Side-chain requirements of a nanobody interface with KhpA

The site on the RNA-binding protein KhpA presents a binder with mixed chemistry. Its helices and the glycine-rich loop between them place small and aliphatic residues beside arginine and lysine, while a neighbouring strand carries aspartates. A binder must therefore cover nonpolar surface while accommodating charges of both signs.

Target sequence: MKELVTFIARTLAEEPEEVEVHAAEDHVIELRLAPDDVGRIIGRRGKTAKAIRTLLAVGGDGWDLDIAGHGEDDEDEDGDVDEDDRD

Starting nanobody sequence: QVQLVESGGSLVQPGGSLRLSCAASGRISSSYHVGWFRQAPGKEREFVAAIRWSDGSTNYADSAKGRFTLSRDNTKNTVYLQMNSLKPDDTAVYYCAAGDLITPGLGAEYVAYWGQGTQVTVSS

Backbone model:
């Protein structure tokens, strides 16, 4: 199912190399892509996203789909770019 | 499928307050935003406020900031729009909306589900 979402997202995206797909433990497939591609994956009136969710329902055990652009959820530390282990 | 039912629209005086409710039936995806648009006579439907279902973060149109508060009750699958300091310019049909992306500036293009609307009239 992760592979199916990846294939669809990379086919539709203008920046397919930015597509990241992860299966979370709570039956959520997390799709992350370039911000400008988010609307393309959702589609007008949400039709593309609804179609993807329908495919997941047919092929899986109630997987949900979480769609977002990179940078919307990427902040894990405030204002500090040094990620070395601090003693 | 999601069905959205608004309630709470009424006639109020300028400066008054009103609380709108939107009850959702069905499963709300964690990635959905749920919120409110409004449409005054002769105008296009415009964004008012939305809440992201996963973390509860809110966004407001500039015209709503400081006067309107969006909240939710996950146990009832309901969002509320508390409207304070109402002005005649707030007169409109208020629509509940749900979809993967509802933010200021994007308009209604990506809304997946709409309610039927509730009339709010602010008049002396």
């Amino acid at each position: 199912m992760k592979e199916l979402v990846t294939f669809i997202a990379r086919t539709l995206a203008e920046e397919p190399e930015e597509v990241e797909v992860h299966a979370a433990e709570d039956h959520v497939i997390e799709l992350r892509l370039a911000p400008d591609d988010v609307g393309r994956i959702i589609g007008r009136r949400g039709k593309t996203a609804k179609a993807i969710r329908t495919l997941l329902a047919v092929g899986g055990d109630g997987w949900d789909l979480d769609i977002a652009g990179h940078g919307e959820d990427d902040e894990d530390e405030d204002g500090d770019v040094d990620e070395d282990d601090r003693d | 499928q999601v069905q959205l039912v608004e309630s709470g629209g009424s006639l109020v005086q300028p400066g008054g307050s009103l609380r709108l409710s939107c009850a959702a039936s069905g499963r709300i995806s964690s990635s959905y935003h749920v919120g409110w648009f409004r449409q005054a006579p002769g105008k296009e439907r415009e964004f008012v406020a939305a809440i992201r279902w996963s973390d509860g973060s809110t966004n407001y149109a500039d015209s709503a900031k400081g006067r309107f508060t969006l909240s939710r009750d996950n146990t009832k699958n309901t969002v509320y729009l508390q409207m304070n300091s109402l002005k005649p310019d707030d007169t409109a049909v208020y629509y509940c909306a749900a979809g993967d992306l509802i933010t200021p500036g994007l308009g209604a293009e990506y809304v997946a589900y709409w309610g039927q609307g509730t009339q709010v009239t602010v008049s002396s």

Residues are numbered sequentially along each chain, without an antibody numbering scheme. All structures and effects on binding described here are computed from models of the complex, and none is measured.

The starting nanobody engages the target through two loops. In CDR1, Arg27, Ser29 and Ser30 interact with the target's Asp64, Ser31 bonds to its Arg53 and Leu65 backbone, and Tyr32 rests against Arg53. In CDR3, Asp100, Leu101 and Tyr110 gather around the target's Ile42, Glu109 binds its Arg44 and Arg45, and Ala112 and Tyr113 meet its Lys50. Each trial modifies the best design so far and is compared with it. All substitutions are in the nanobody.

Trial 1 puts asparagine in place of Asp100 and valine in place of Ala112, and predicted affinity falls. Asp100 had formed a salt bridge with the target's Arg53, and the Ala112 backbone had hydrogen-bonded to its Lys50. The variant has no reliable modelled pose. Asparagine keeps the shape of aspartate without its charge, a plausible cost, although the bulkier valine may also contribute.

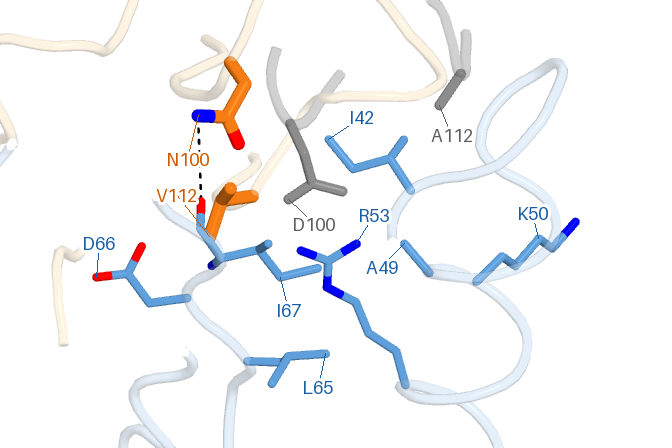
Asparagine in place of Asp100 and valine in place of Ala112 near the target's Ile42, Lys50 and Arg53, with old side chains gray, new ones orange and target residues blue. The close-ups each come from a single predicted structure, whose polar contacts are dashed; the discussion ignores those that don't recur across predictions.

In trial 2, lysine in place of Tyr110 lowers predicted affinity. The tyrosine had covered the target's Gly39, Ile42 and Gly43, where the glycines leave room for a ring to approach the backbone. No dependable pose emerges, but a flexible, positive side chain is probably ill suited to a patch so near the target's Arg44 and Arg45.

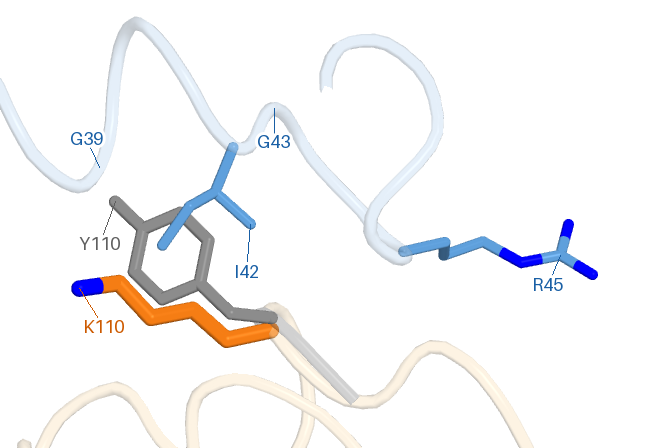
Lysine in place of Tyr110, overlaid on the earlier design's pose beside the target's Gly39, Ile42, Gly43 and Arg45.

Trial 3 combines isoleucine in place of Asp100 with glutamate in place of Leu101. Predicted affinity falls sharply, and the nanobody cannot be placed with confidence. Both original residues had packed against the target's Ile42. The pair removes the counter-charge for its Arg53 and puts a carboxylate by nonpolar surface, either of which could be costly.

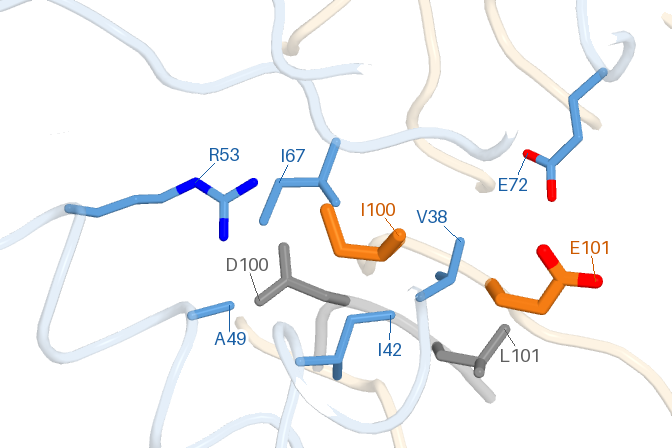
Isoleucine in place of Asp100 and glutamate in place of Leu101, with the target's Val38, Ile42, Arg53 and Glu72.

With tyrosine in place of Val111 in trial 4, predicted affinity falls. The valine had only grazed the target's Arg45 and Gly46, and the variant's pose is uncertain. Contacts do not explain the loss, though a large ring might disturb the shape of CDR3.

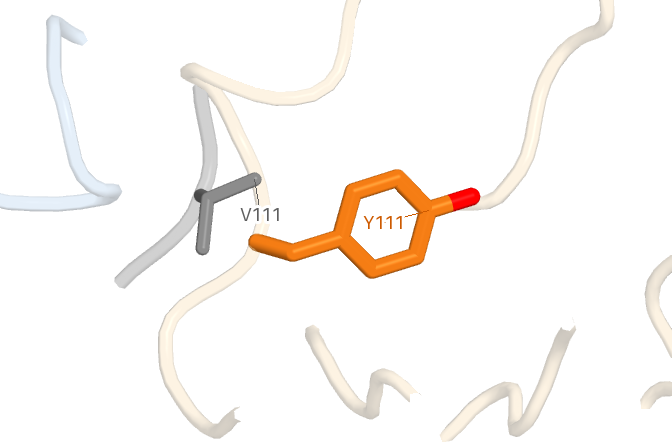
Tyrosine in place of Val111, with no target residue near enough to be drawn.

Trial 5 introduces threonine in place of Ser29 and histidine in place of Tyr110, leaving predicted affinity about the same. The pose shifts, and both position 29 and Ser30 lose their hydrogen bonds to the target's Asp64. The histidine covers less of the patch than tyrosine did, but packs on the target's Gly39 and bonds to the backbone there and at Gly46. Gains and losses may cancel, and the starting design remains the best so far.

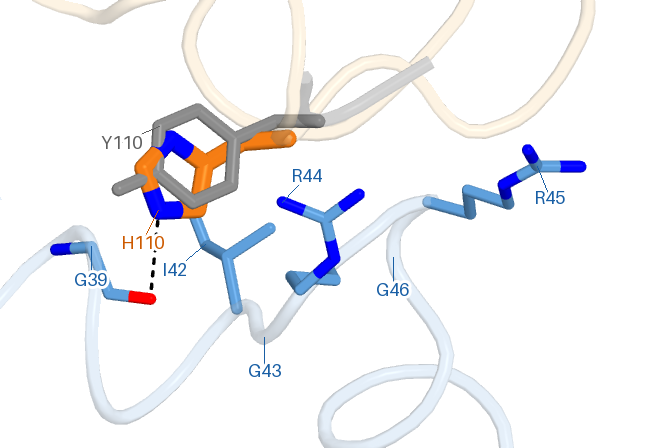
Histidine in place of Tyr110 beside the target's Gly39, Ile42, Gly43 and Gly46.

In trial 6, aspartate in place of Tyr32 and threonine in place of Val111 reduce predicted affinity. The tyrosine had lain against the target's Arg53, whereas the valine was marginal to the interface. Aspartate could in principle pair with the arginine, but no convincing pose results. Loss of the ring is one possible cause, inseparable here from the change at 111.

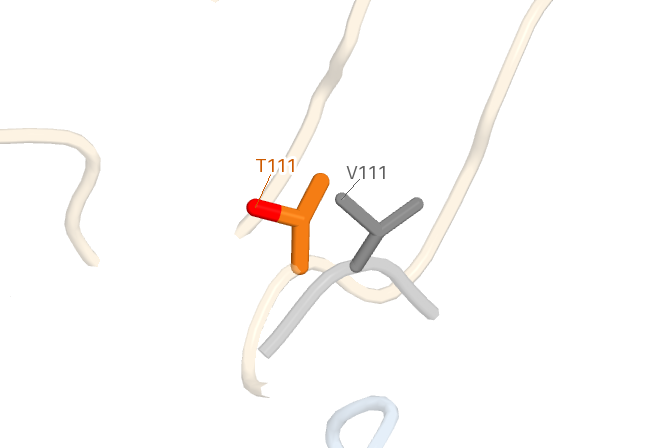
Threonine in place of Val111, with no target residue within drawing range.

Trial 7 places glycine in place of Ser30 and histidine in place of Tyr32, and predicted affinity rises. Gly30 retains the backbone hydrogen bond to the target's Asp64, which needs no side chain. His32 still packs on the target's Arg53 and now also hydrogen-bonds to it. As the pose shifts, Ser31 trades its bond to the target's Leu65 backbone for bonds to Asp64, and Asp100 gains packing on the target's Ala49. A flexible glycine and a smaller polar ring may together seat CDR1 better, and both are carried forward.

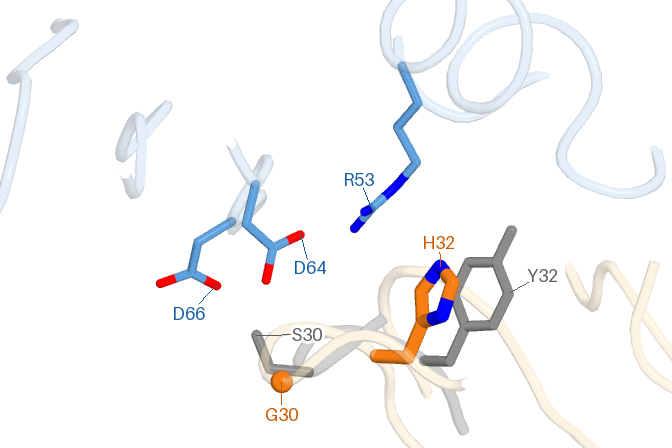
Glycine in place of Ser30 and histidine in place of Tyr32, facing the target's Arg53, Asp64 and Asp66.

Trial 8 tests serine in place of Asp100 with isoleucine in place of Leu101. Predicted affinity falls. Serine offers the target's Arg53 a hydrogen bond instead of a salt bridge and gives up packing on its Ile42, Ala49 and Ile67. Isoleucine packs on Ile42, which the leucine now only brushed, but Gly30 and His32 lose their bonds to Asp64 and Arg53. The added nonpolar contact apparently does not offset these losses.

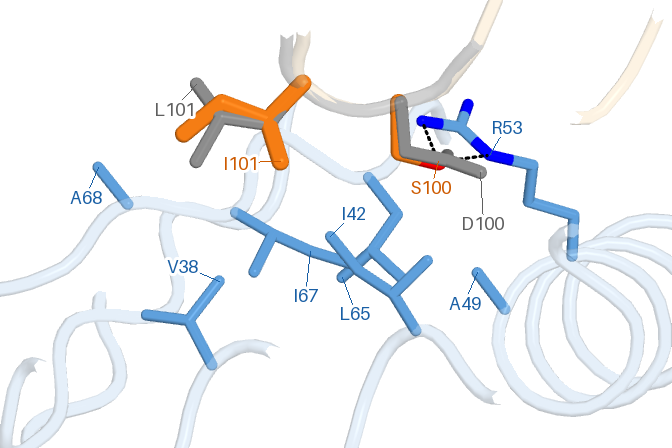
Serine in place of Asp100 and isoleucine in place of Leu101, among the target's Ile42, Ala49, Arg53 and Ile67.

Phenylalanine in place of Leu101 and valine in place of Ala112, in trial 9, bring a large fall in predicted affinity. The leucine had lightly touched the target around Val38 and Ile42, and the alanine around Gly46 and Lys50. Both replacements are larger, so crowding is conceivable, but without a trustworthy pose the cause is unresolved.

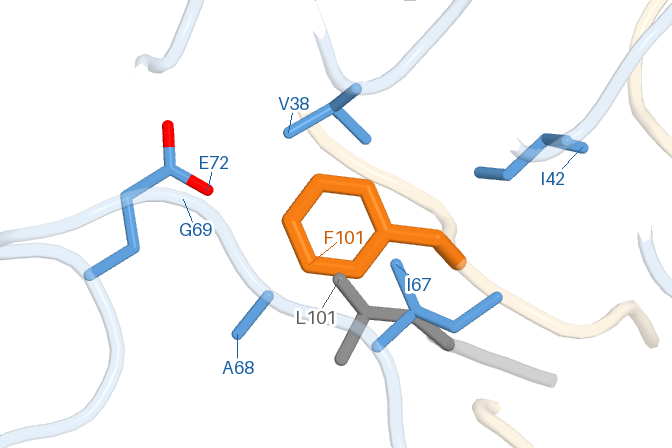
Phenylalanine in place of Leu101 near the target's Val38, Ile42, Ile67 and Glu72.

In trial 10, leucine stands in place of Ser31, and predicted affinity falls steeply. The serine had hydrogen-bonded to the target's Asp64 through both side chain and backbone while packing on its Asp66. The variant yields no settled pose. Leucine lacks the hydroxyl and brings nonpolar bulk between carboxylates, which suggests that this position needs a small polar residue.

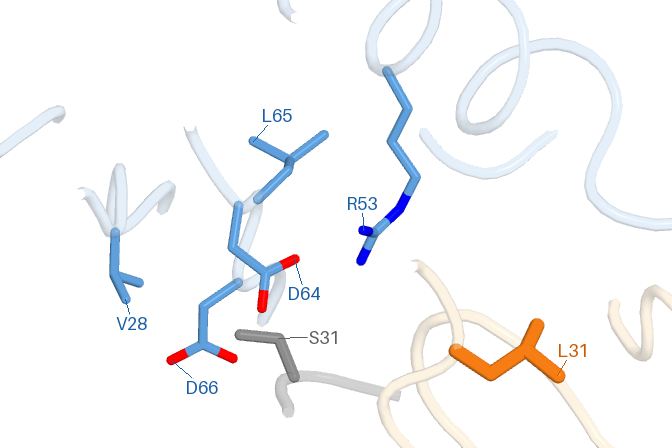
Leucine in place of Ser31, overlaid on the earlier design's pose next to the target's Arg53, Asp64 and Asp66.

Trial 11, histidine in place of Leu101, leaves predicted affinity essentially unchanged. Where leucine made glancing contact, histidine packs on the target's Val38, Ile42, Ala68 and Glu72 and hydrogen-bonds to Glu72 and the Ile67 backbone. Meanwhile His32 loses its bond to the target's Arg53. That loss, or the cost of burying a polar ring, may absorb the gain, and leucine is retained.

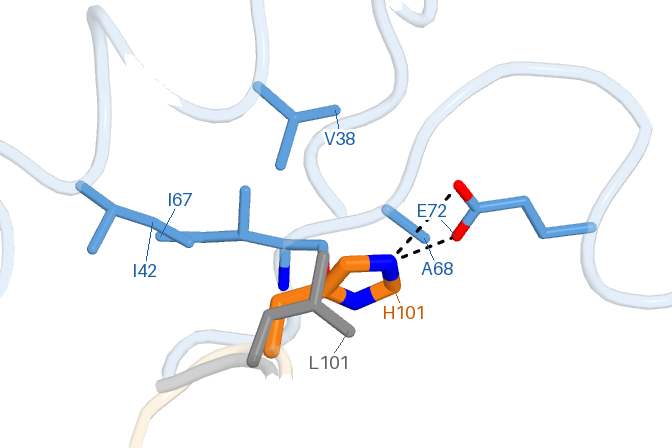
Histidine in place of Leu101, with the target's Val38, Ile42, Ile67, Ala68 and Glu72.

With tryptophan in place of Tyr113 in trial 12, predicted affinity rises. The tyrosine had packed on the target's Lys50, yet the tryptophan has no persistent target contact in this model. Contacts therefore do not account for the gain, which might come from support for the base of CDR3. Trp113 joins the best design so far.

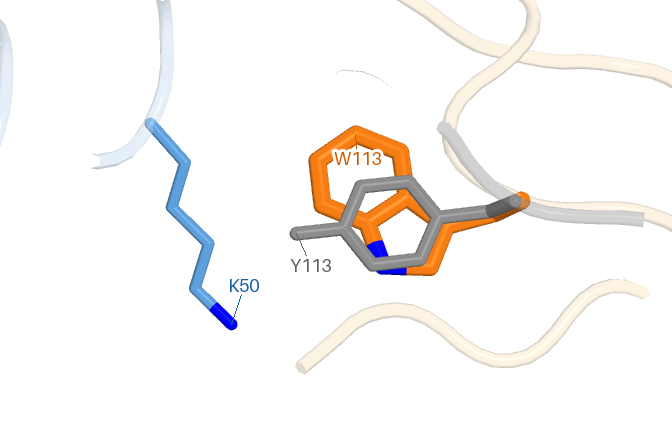
Tryptophan in place of Tyr113, shown with the target's Lys50.

Trial 13 uses glutamine in place of both Asp100 and Ala112. Predicted affinity falls markedly, and no pose is well supported. The target's Arg53 again loses its charged partner, while a longer side chain replaces an alanine that had skimmed the target's Arg45 and Gly46. Either change could be responsible.

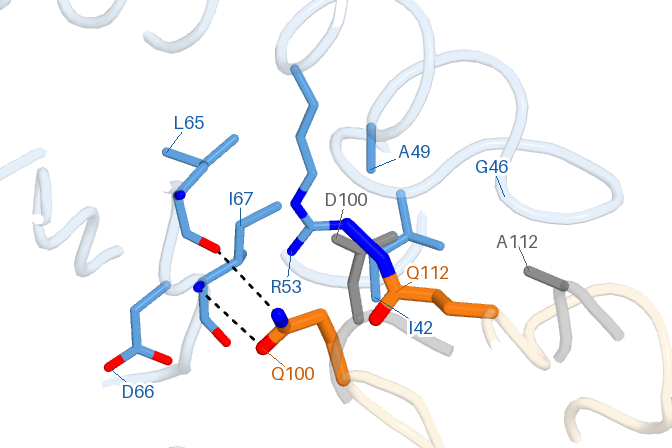
Glutamine in place of Asp100 and of Ala112, near the target's Ile42, Gly46, Ala49 and Arg53.

In trial 14, tyrosine in place of Ser29 and glutamine in place of Tyr110 hold predicted affinity roughly level. Tyr29 packs on the target's Arg53 and Asp64, to which serine had hydrogen-bonded. Gln110 keeps contact with the target's Gly39 and Ile42 but not Gly43, and the nanobody's Leu106 leaves the target's Val38. A ring at 110 thus seems dispensable in this pairing, but neither substitution is kept.

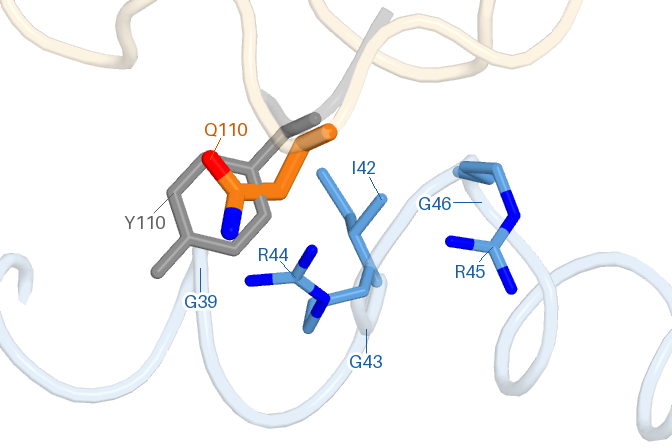
Glutamine in place of Tyr110 beside the target's Gly39, Ile42 and Gly43.

Trial 15 sets leucine in place of Ile102 and glutamine in place of Pro104, and predicted affinity rises. Neither CDR3 position has a lasting target contact before or after. Removing a beta-branched residue and a proline could let the loop adopt a more suitable shape, although this is conjecture. Both substitutions are carried forward.

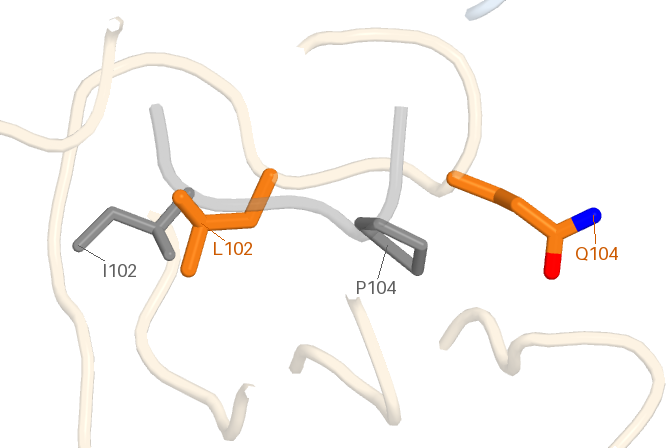
Leucine in place of Ile102 and glutamine in place of Pro104, with no target residue close enough to appear.

In trial 16, tyrosine in place of Asp100 and aspartate in place of Leu106 cause a large fall in predicted affinity, and the pose is undetermined. The original aspartate had paired with the target's Arg53, and the leucine had packed on its Val38. A bulky neutral ring at the former site and a charge at the latter are both plausible mismatches.

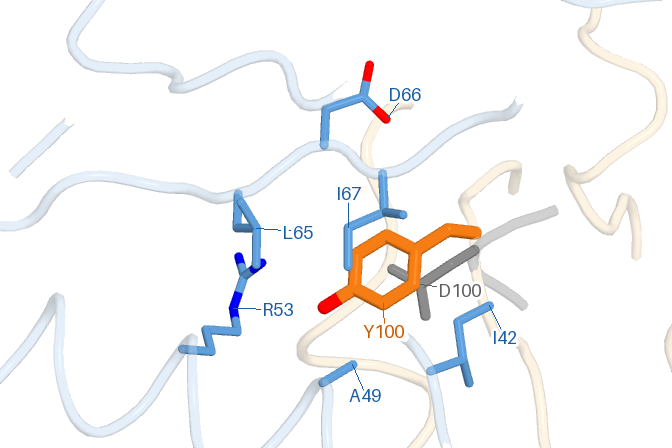
Tyrosine in place of Asp100 among the target's Ile42, Ala49, Arg53 and Ile67.

The best design overall is that of trial 15, carrying Gly30, His32, Leu102, Gln104 and Trp113. Its predicted affinity is far above that of the start, although the modelled interface is only moderately confident. In this model Trp113 does pack on the target's Lys50, and Arg52 of CDR2 forms a salt bridge with the target's Asp66.

Final nanobody sequence: QVQLVESGGSLVQPGGSLRLSCAASGRISGSHHVGWFRQAPGKEREFVAAIRWSDGSTNYADSAKGRFTLSRDNTKNTVYLQMNSLKPDDTAVYYCAAGDLLTQGLGAEYVAWWGQGTQVTVSS

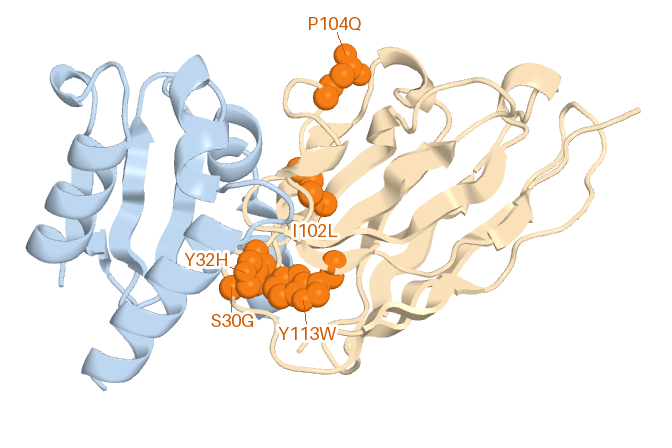
The final complex, with the target pale blue, the nanobody pale orange and side chains that differ from the start as orange spheres.

The predictions favor a binder that surrounds the target's Arg53 and hydrogen-bonds to its Asp64. Nanobody position 100 appears to need aspartate, which pairs with Arg53 while fitting against Ile42, Ala49 and Ile67. Every variant lacking it loses predicted affinity, though each also carries a second substitution. In CDR1, the favored arrangement is a small polar serine at 31, flanked by glycine at 30 and histidine at 32, the latter two supported only as a pair.

Around the target's Val38 to Gly43, the models favor leucine at nanobody position 106 and a neutral residue at 110, where tyrosine serves and histidine or glutamine is tolerated alongside a change at 29. Position 101 accepts leucine or histidine. Tryptophan is preferred at 113, as is the Leu102 and Gln104 pair away from the contact surface. The clearest substitutions to avoid are leucine at 31, lysine at 110 and tyrosine at 111, each of which lowers predicted affinity by itself. Enlarging Ala112 is also suspect, on evidence from paired substitutions alone.